Researcher: The target is a bacterial 2Fe-2S ferredoxin: MDALSTCIETLGLNKIQRHVFICADQTQPKCCDKATSLDAWAYLKRRLKELQLDIPTATNPAPIFRTKANCLRVCQQGPILVVYPDGVWYHSAVPQVIERIIQDHLIGNQIVQDYAFLVHPLSGLSAVAPPETSPPSDS

The starting nanobody, numbered sequentially along its chain, is: QVQLQESGGGLVQPGGSLRLSCAASGSTSDILRMGWYRQAPGKQRELVAAILSTGILTYADSVKGRFTISRDNAKNTVYLQMNSLKPEDTAVYYCTAVLSRTRPRYWGQGTQVTVSS

Predicted structure:
Amino acid sequence: MDALSTCIETLGLNKIQRHVFICADQTQPKCCDKATSLDAWAYLKRRLKELQLDIPTATNPAPIFRTKANCLRVCQQGPILVVYPDGVWYHSAVPQVIERIIQDHLIGNQIVQDYAFLVHPLSGLSAVAPPETSPPSDS
Amino acid sequence: QVQLQESGGGLVQPGGSLRLSCAASGSTSDILRMGWYRQAPGKQRELVAAILSTGILTYADSVKGRFTISRDNAKNTVYLQMNSLKPEDTAVYYCTAVLSRTRPRYWGQGTQVTVSS
């Protein structure tokens, strides 16, 4: 098994049902100050780990992934946090709001409406086409 | 599918105690989380306490040190011991369960807790 295949299995990359992105560690802190965003990012990482939700387990095989992004292009009322594929965008995602997002939304499947400013689930585009097996007429 | 039955609510004086119970029945082998939410009149429903299938506990800050959630796995029942009750704890308390595979969320009917002198 190669190193990438080991990462897939260890992290459960092929089992993810939700991925959380948070604006943190910004080069230019337009949505909120950098310390606030880094505190929010640290809280998100720590809580998902404490709850054992960031890795696949026998009782929870679908890990919740999280990524800090230097910019989510929404430059106000940060920290900005988005959950995919749900397409739910949250403003003011400080630690107490993040805890509600984890418990109510990520675990309980209920949007935290008072901090949500957009709900736009990703619509299904056609599946990515497999590699084309065209005849060798262009050789 | 899971059915949830709460019991143990009622009227109590400030400083008093109540113990809520929630029994789960049906397809209970796939439960990820059981817990309690509450809703006071004119307010949003809020998490009070939860226990994950791993045993990890979560409490709202407003109840830490006063409330204790526990689970009896043999009975598929969770309990909420509520001590040092305050008028602010007055609400309908709902038991909830979340299944792990597709995360369907189930609610009990609710039980009224009233803290009043």

Modeller: All structures and binding outcomes here are predicted rather than measured.

Researcher: What does the first trial, I56A+S100G, do?

Modeller: It ranks about level with the starting design, which remains the template. In CDR2, Ile56 lies against the target's Leu51 and Gln52, while the shorter alanine reaches only Leu51. CDR3 position 100 just grazes the target as either serine or glycine. Small contacts gained elsewhere may offset the loss.

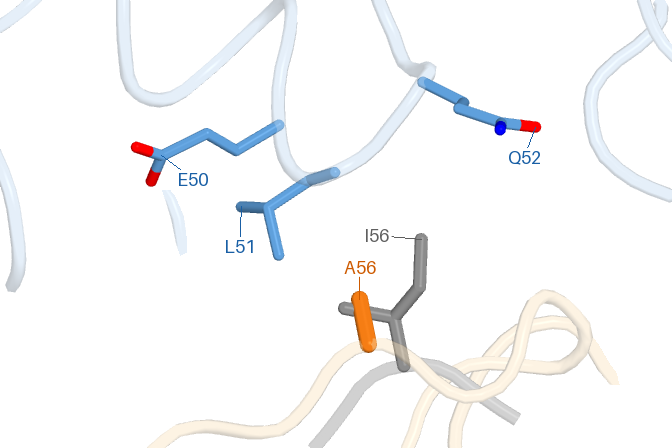
I56A beside the target's Glu50, Leu51 and Gln52, with the old side chain gray, the new one orange and target residues blue. These views use one predicted model apiece and draw its polar contacts as dashes; the text goes by what most predictions agree on, which may be fewer bonds.

Researcher: And L32S+R33T+S53H?

Modeller: The predicted effect is strongly negative, and no reliable pose emerges. In the template's CDR1, Leu32 touches the target's Asn60, while Arg33 hydrogen-bonds to both the side chain and backbone of Gln103 and rests against Ile107. Threonine probably lacks that reach, though the other substitutions, including the one at CDR2's peripheral Ser53, could contribute.

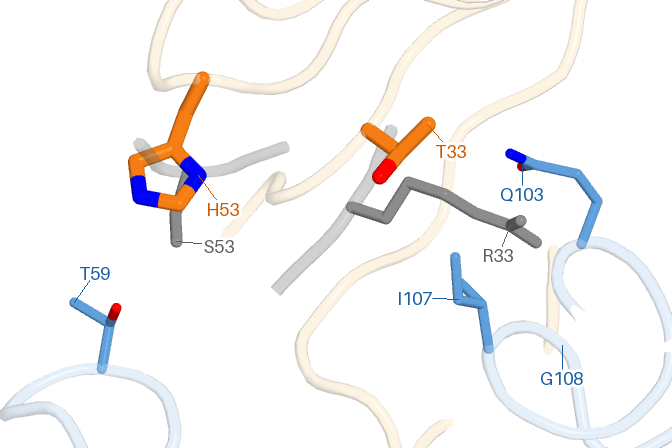
R33T and S53H near the target's Thr59, Gln103 and Ile107.

Researcher: What about A50P+R103G?

Modeller: This comes out ahead in the prediction and becomes the template. CDR3's Arg103 hydrogen-bonds to the target's Asn60 and Leu106, but sits near the like-charged Arg18. Glycine removes that pairing and bonds through its backbone to the target's Asn109. Meanwhile the binder's Arg101 gains hydrogen bonds to Arg18 and Ala62 and contact with Ile64, suggesting that it suits this patch better. CDR2's Pro50 only brushes the target's Gln103.

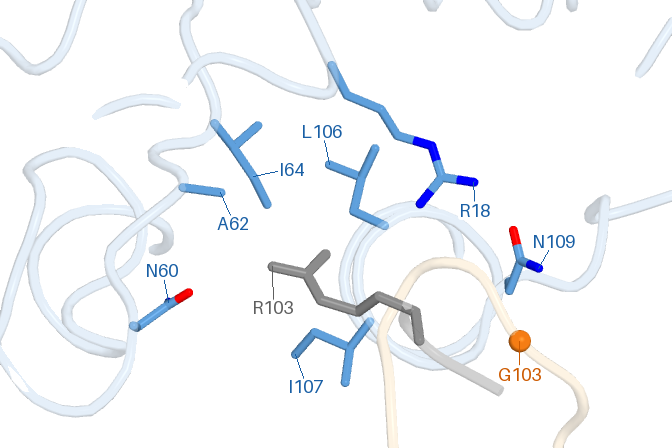
R103G with the target's Arg18, Asn60, Leu106 and Asn109.

Researcher: How does D30S+L32F+P50A fare?

Modeller: It ranks higher and is the new template, keeping Gly103 and restoring Ala50. Leu32 by now scarcely reaches the target's Ile107, whereas the larger phenylalanine settles against it, a plausible hydrophobic gain. Neither Ser30 nor Ala50 makes steady contact. Framework Gln44 also regains a hydrogen bond to the target's Arg100, and the credit cannot be assigned to one substitution.

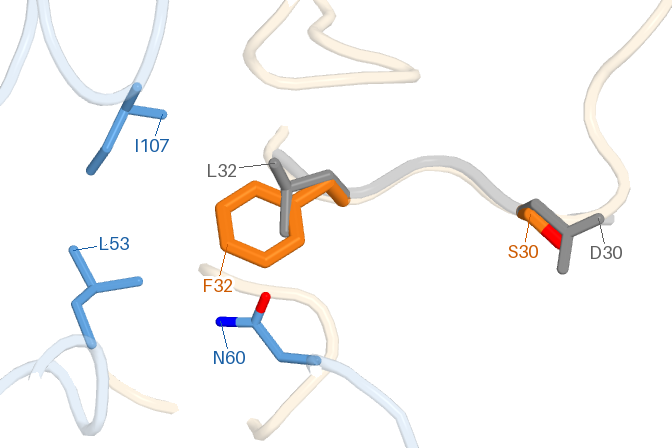
L32F and D30S near the target's Leu53, Asn60 and Ile107.

Researcher: What happens with T58S+R101H+G103D?

Modeller: It is expected to reduce affinity sharply. In CDR2, Thr58 hydrogen-bonds to the target's Arg47 and Gln103, and serine keeps only the latter. Arg101 bonds to the target's Arg18, Asn60 and Ala62 while lying along Ile64 and Ile107. Histidine trades all that for contacts with Gln17 and Asn109, probably the main cost. Asp103 preserves the backbone bond to Asn109, but neighbouring Thr102 loses its own.

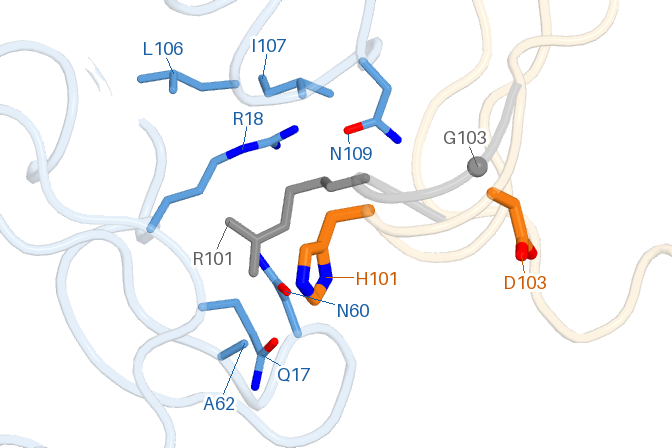
R101H and G103D with the target's Gln17, Arg18, Asn60 and Asn109.

Researcher: And L52I+R101Y+T102D?

Modeller: That falls far behind in the prediction, without a dependable pose. It alters CDR2's Leu52, which meets the target's Leu51, along with Arg101 and Thr102, which hold CDR3 against the target's loops. Disturbing both regions may be too much, but the individual effects cannot be separated.

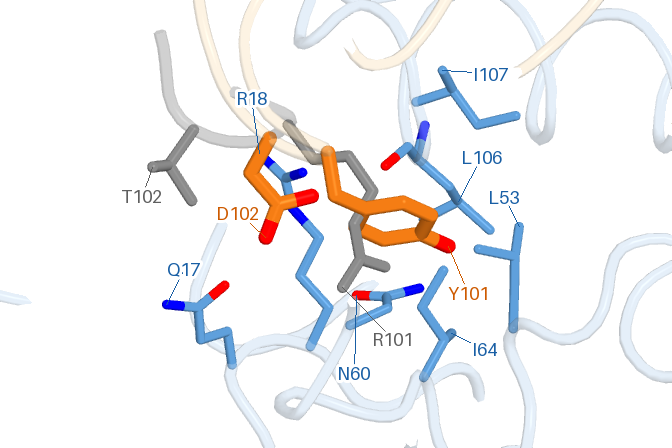
R101Y and T102D laid onto the template's pose, near the target's Arg18, Asn60 and Ile107.

Researcher: What does R33N+T58S+R101G give?

Modeller: A strongly negative predicted effect, with the binder's placement uncertain. Asparagine is much shorter than Arg33, and glycine has no side chain to cover the target's Ile64 and Ile107. Ser58 allowed a pose earlier, so I suspect the loss of the two arginines.

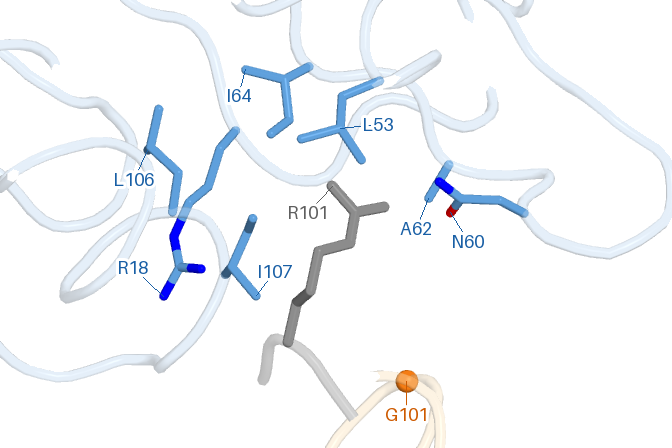
R101G laid onto the template's pose, near the target's Asn60, Ile64 and Ile107.

Researcher: How about F32L+G103Y?

Modeller: It ranks much lower. Leucine gives up Phe32's contact with the target's Ile107, and Tyr103 merely skims Asn109 where glycine formed a backbone hydrogen bond. CDR3's Arg105 also loses its salt bridge to the target's Asp104 and its contact with Gln110. Either substitution could be responsible.

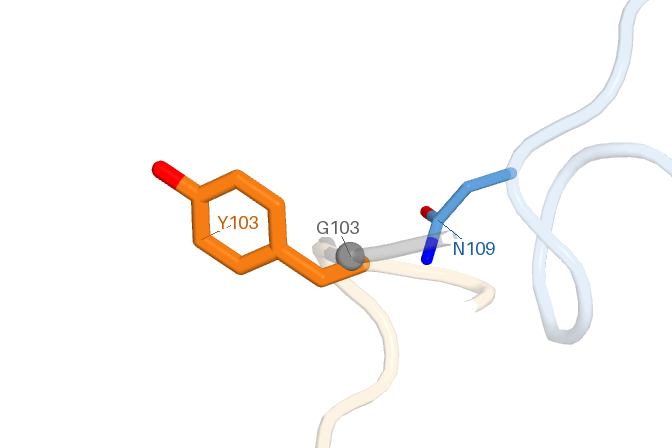
G103Y beside the target's Asn109.

Researcher: And R33L+R101I+R105Y?

Modeller: This is expected to reduce affinity greatly, and the model finds no convincing complex. Leucine and isoleucine are hydrophobic enough for the target's Ile107, but cannot supply the side-chain hydrogen bonds of Arg33 and Arg101. Tyr105 lacks the charge to pair with the target's Asp104. Those polar losses together are a likely cause.

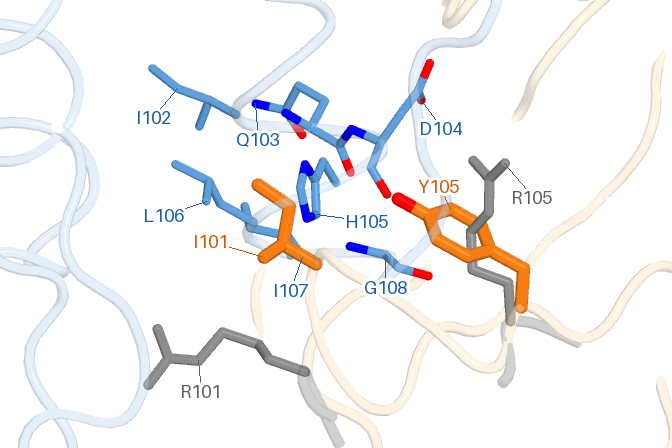
R101I and R105Y laid onto the template's pose, near the target's Asp104, Ile107 and Gly108.

Researcher: What about R101Y+R105T?

Modeller: The pair comes out far behind in the prediction. Tyr101 still covers the target's Ile64 and Ile107, bonds to Ala62 and adds a backbone bond to Asn109, but the hydrogen bonds to Arg18 and Asn60 disappear. Thr105 swaps the Asp104 salt bridge for a bond to the target's Gly108 backbone. The binder's Gln44 and Thr102 lose bonds too. Covering the hydrophobic patch seems insufficient by itself.

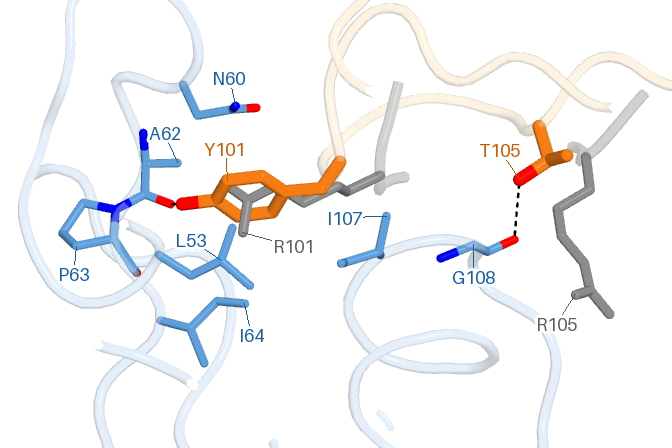
R101Y and R105T with the target's Asn60, Ala62, Ile64 and Gly108.

Researcher: How does R33Q+S100Y+R101V do?

Modeller: It ranks far lower, with no trustworthy pose. Glutamine can donate hydrogen bonds but is shorter than Arg33 and uncharged, while valine offers neither Arg101's length nor its polar tip. Tyr100 adds bulk where serine just grazes the target's Ile107. Losing both arginines again seems the likeliest explanation.

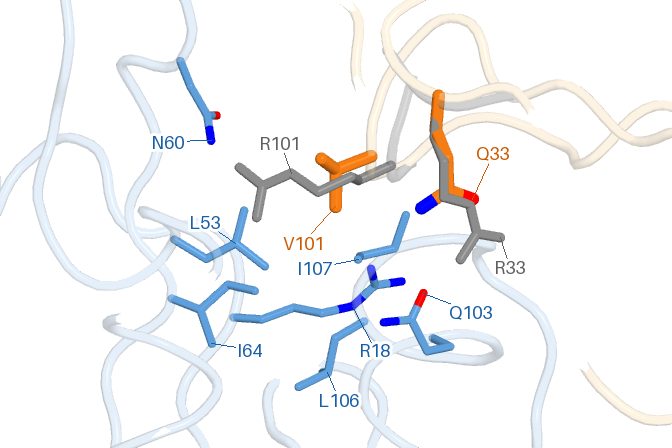
R101V and R33Q laid onto the template's pose, near the target's Asn60, Gln103 and Ile107.

Researcher: And G103R+R105N?

Modeller: The predicted effect is roughly neutral, so the template stays. Arg103 keeps the backbone bond to the target's Asn109, so glycine is not obligatory here. Asn105 gives up the Asp104 salt bridge but touches the target's Gly108 and bonds to its backbone. Thr102 exchanges its Asn109 bond for contact with Gln17. The salt bridge appears dispensable in this combination, which keeps Arg101.

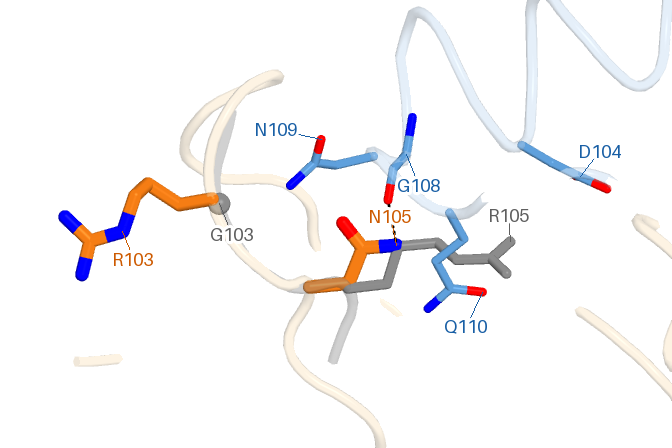
R105N and G103R with the target's Asp104, Gly108, Asn109 and Gln110.

Researcher: What does F32R+V98F+T102L do?

Modeller: It is expected to reduce affinity markedly, and the docking is unresolved. The template's Phe32 and CDR3 Val98 both lean on the target's Ile107. A charge at 32 and a bulky ring at 98 could spoil that hydrophobic fit. Whether Leu102 disturbs the backbone bond to the target's Asn109 is unknown.

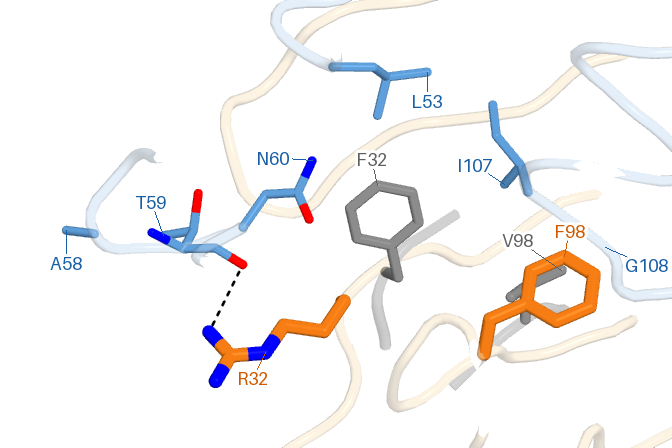
F32R and V98F near the target's Leu53, Asn60 and Ile107.

Researcher: How about F32L+T58P?

Modeller: It comes out far behind in the prediction and has no credible pose. Proline lacks Thr58's hydroxyl for bonding to the target's Arg47 and Gln103, and may distort the backbone. Leucine also removes the ring that meets the target's Ile107. Since Leu32 allows a pose in other designs, proline is the stronger suspect.

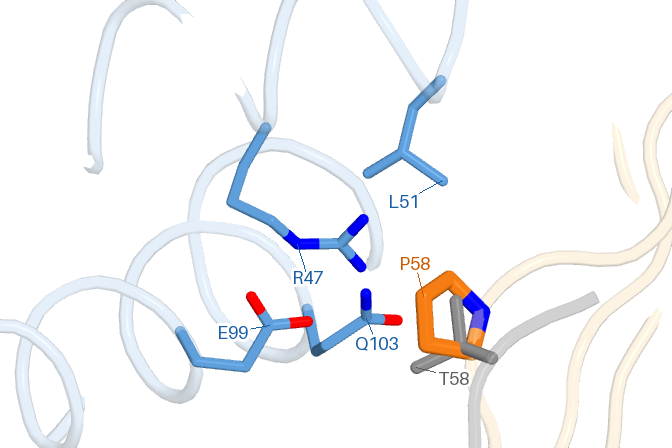
T58P near the target's Arg47, Leu51 and Gln103.

Researcher: And L52I+R101M+T102Q?

Modeller: It ranks lower. Ile52 still meets the target's Leu51, but the pose shifts and the binder's Ile56 loses its contacts. Met101 lies against the target's Leu53, Asn60 and Ile107 without any of arginine's hydrogen bonds. Gln102 moves from the target's Asn109 to Pro61 and Ala62, and the binder's Arg105 ends up near the like-charged Arg18. Methionine's length apparently cannot replace arginine's polar anchoring.

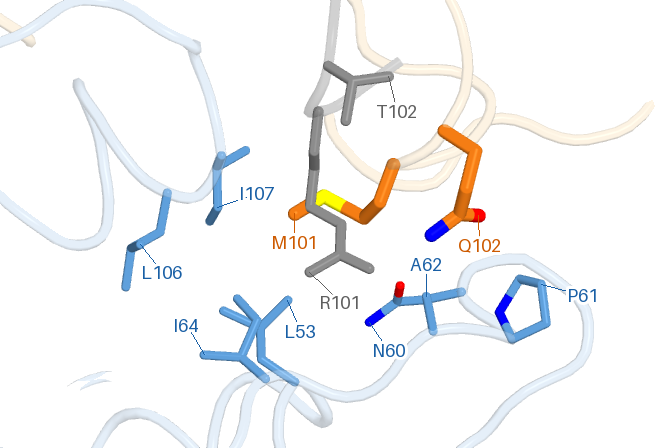
R101M and T102Q with the target's Leu53, Asn60, Pro61 and Ile107.

Researcher: Which design is best overall?

Modeller: The template from the fourth trial, carrying D30S+L32F+R103G, which ranks far above the start and has a confidently predicted interface: QVQLQESGGGLVQPGGSLRLSCAASGSTSSIFRMGWYRQAPGKQRELVAAILSTGILTYADSVKGRFTISRDNAKNTVYLQMNSLKPEDTAVYYCTAVLSRTGPRYWGQGTQVTVSS

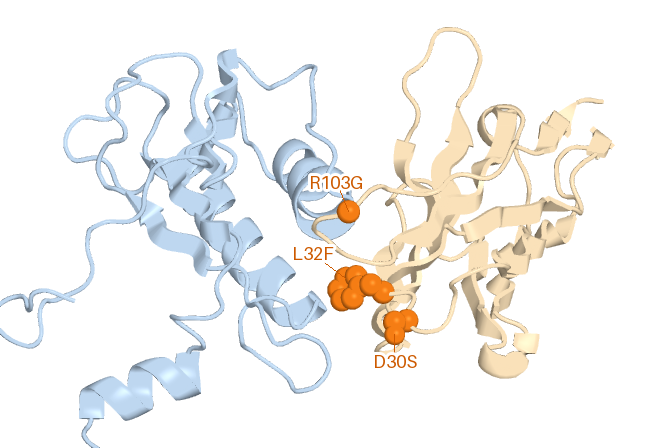
The final complex, with the target pale blue, the binder pale orange and side chains that differ from the start as orange spheres.

Researcher: What does this target want from a binder?

Modeller: The predictions favor hydrophobic cover for the target's helical Ile107, surrounded by hydrogen bonds. The binder's Phe32 and Val98 supply cover, while Arg33 and Arg101 supply both, with Arg33 reaching Gln103 and Arg101 reaching Arg18, Asn60 and Ala62. Every variant replacing either arginine ranks lower, though always alongside other substitutions.

They also favor a hydroxyl at binder position 58 for the target's Arg47 and Gln103, aliphatic residues at 52 and 56 for Leu51, and a CDR3 backbone that bonds to Asn109. Framework Tyr37, Gln44 and Leu47 stay unchanged, meeting the target's Asp104, Arg100 and Gln103 respectively. Positions 56, 103 and 105 tolerate some variation.

The predictions argue against shortening or neutralizing Arg33 and Arg101, proline at 58, extra charge or crowding at 32 and 98, and positive side chains left facing the target's Arg18.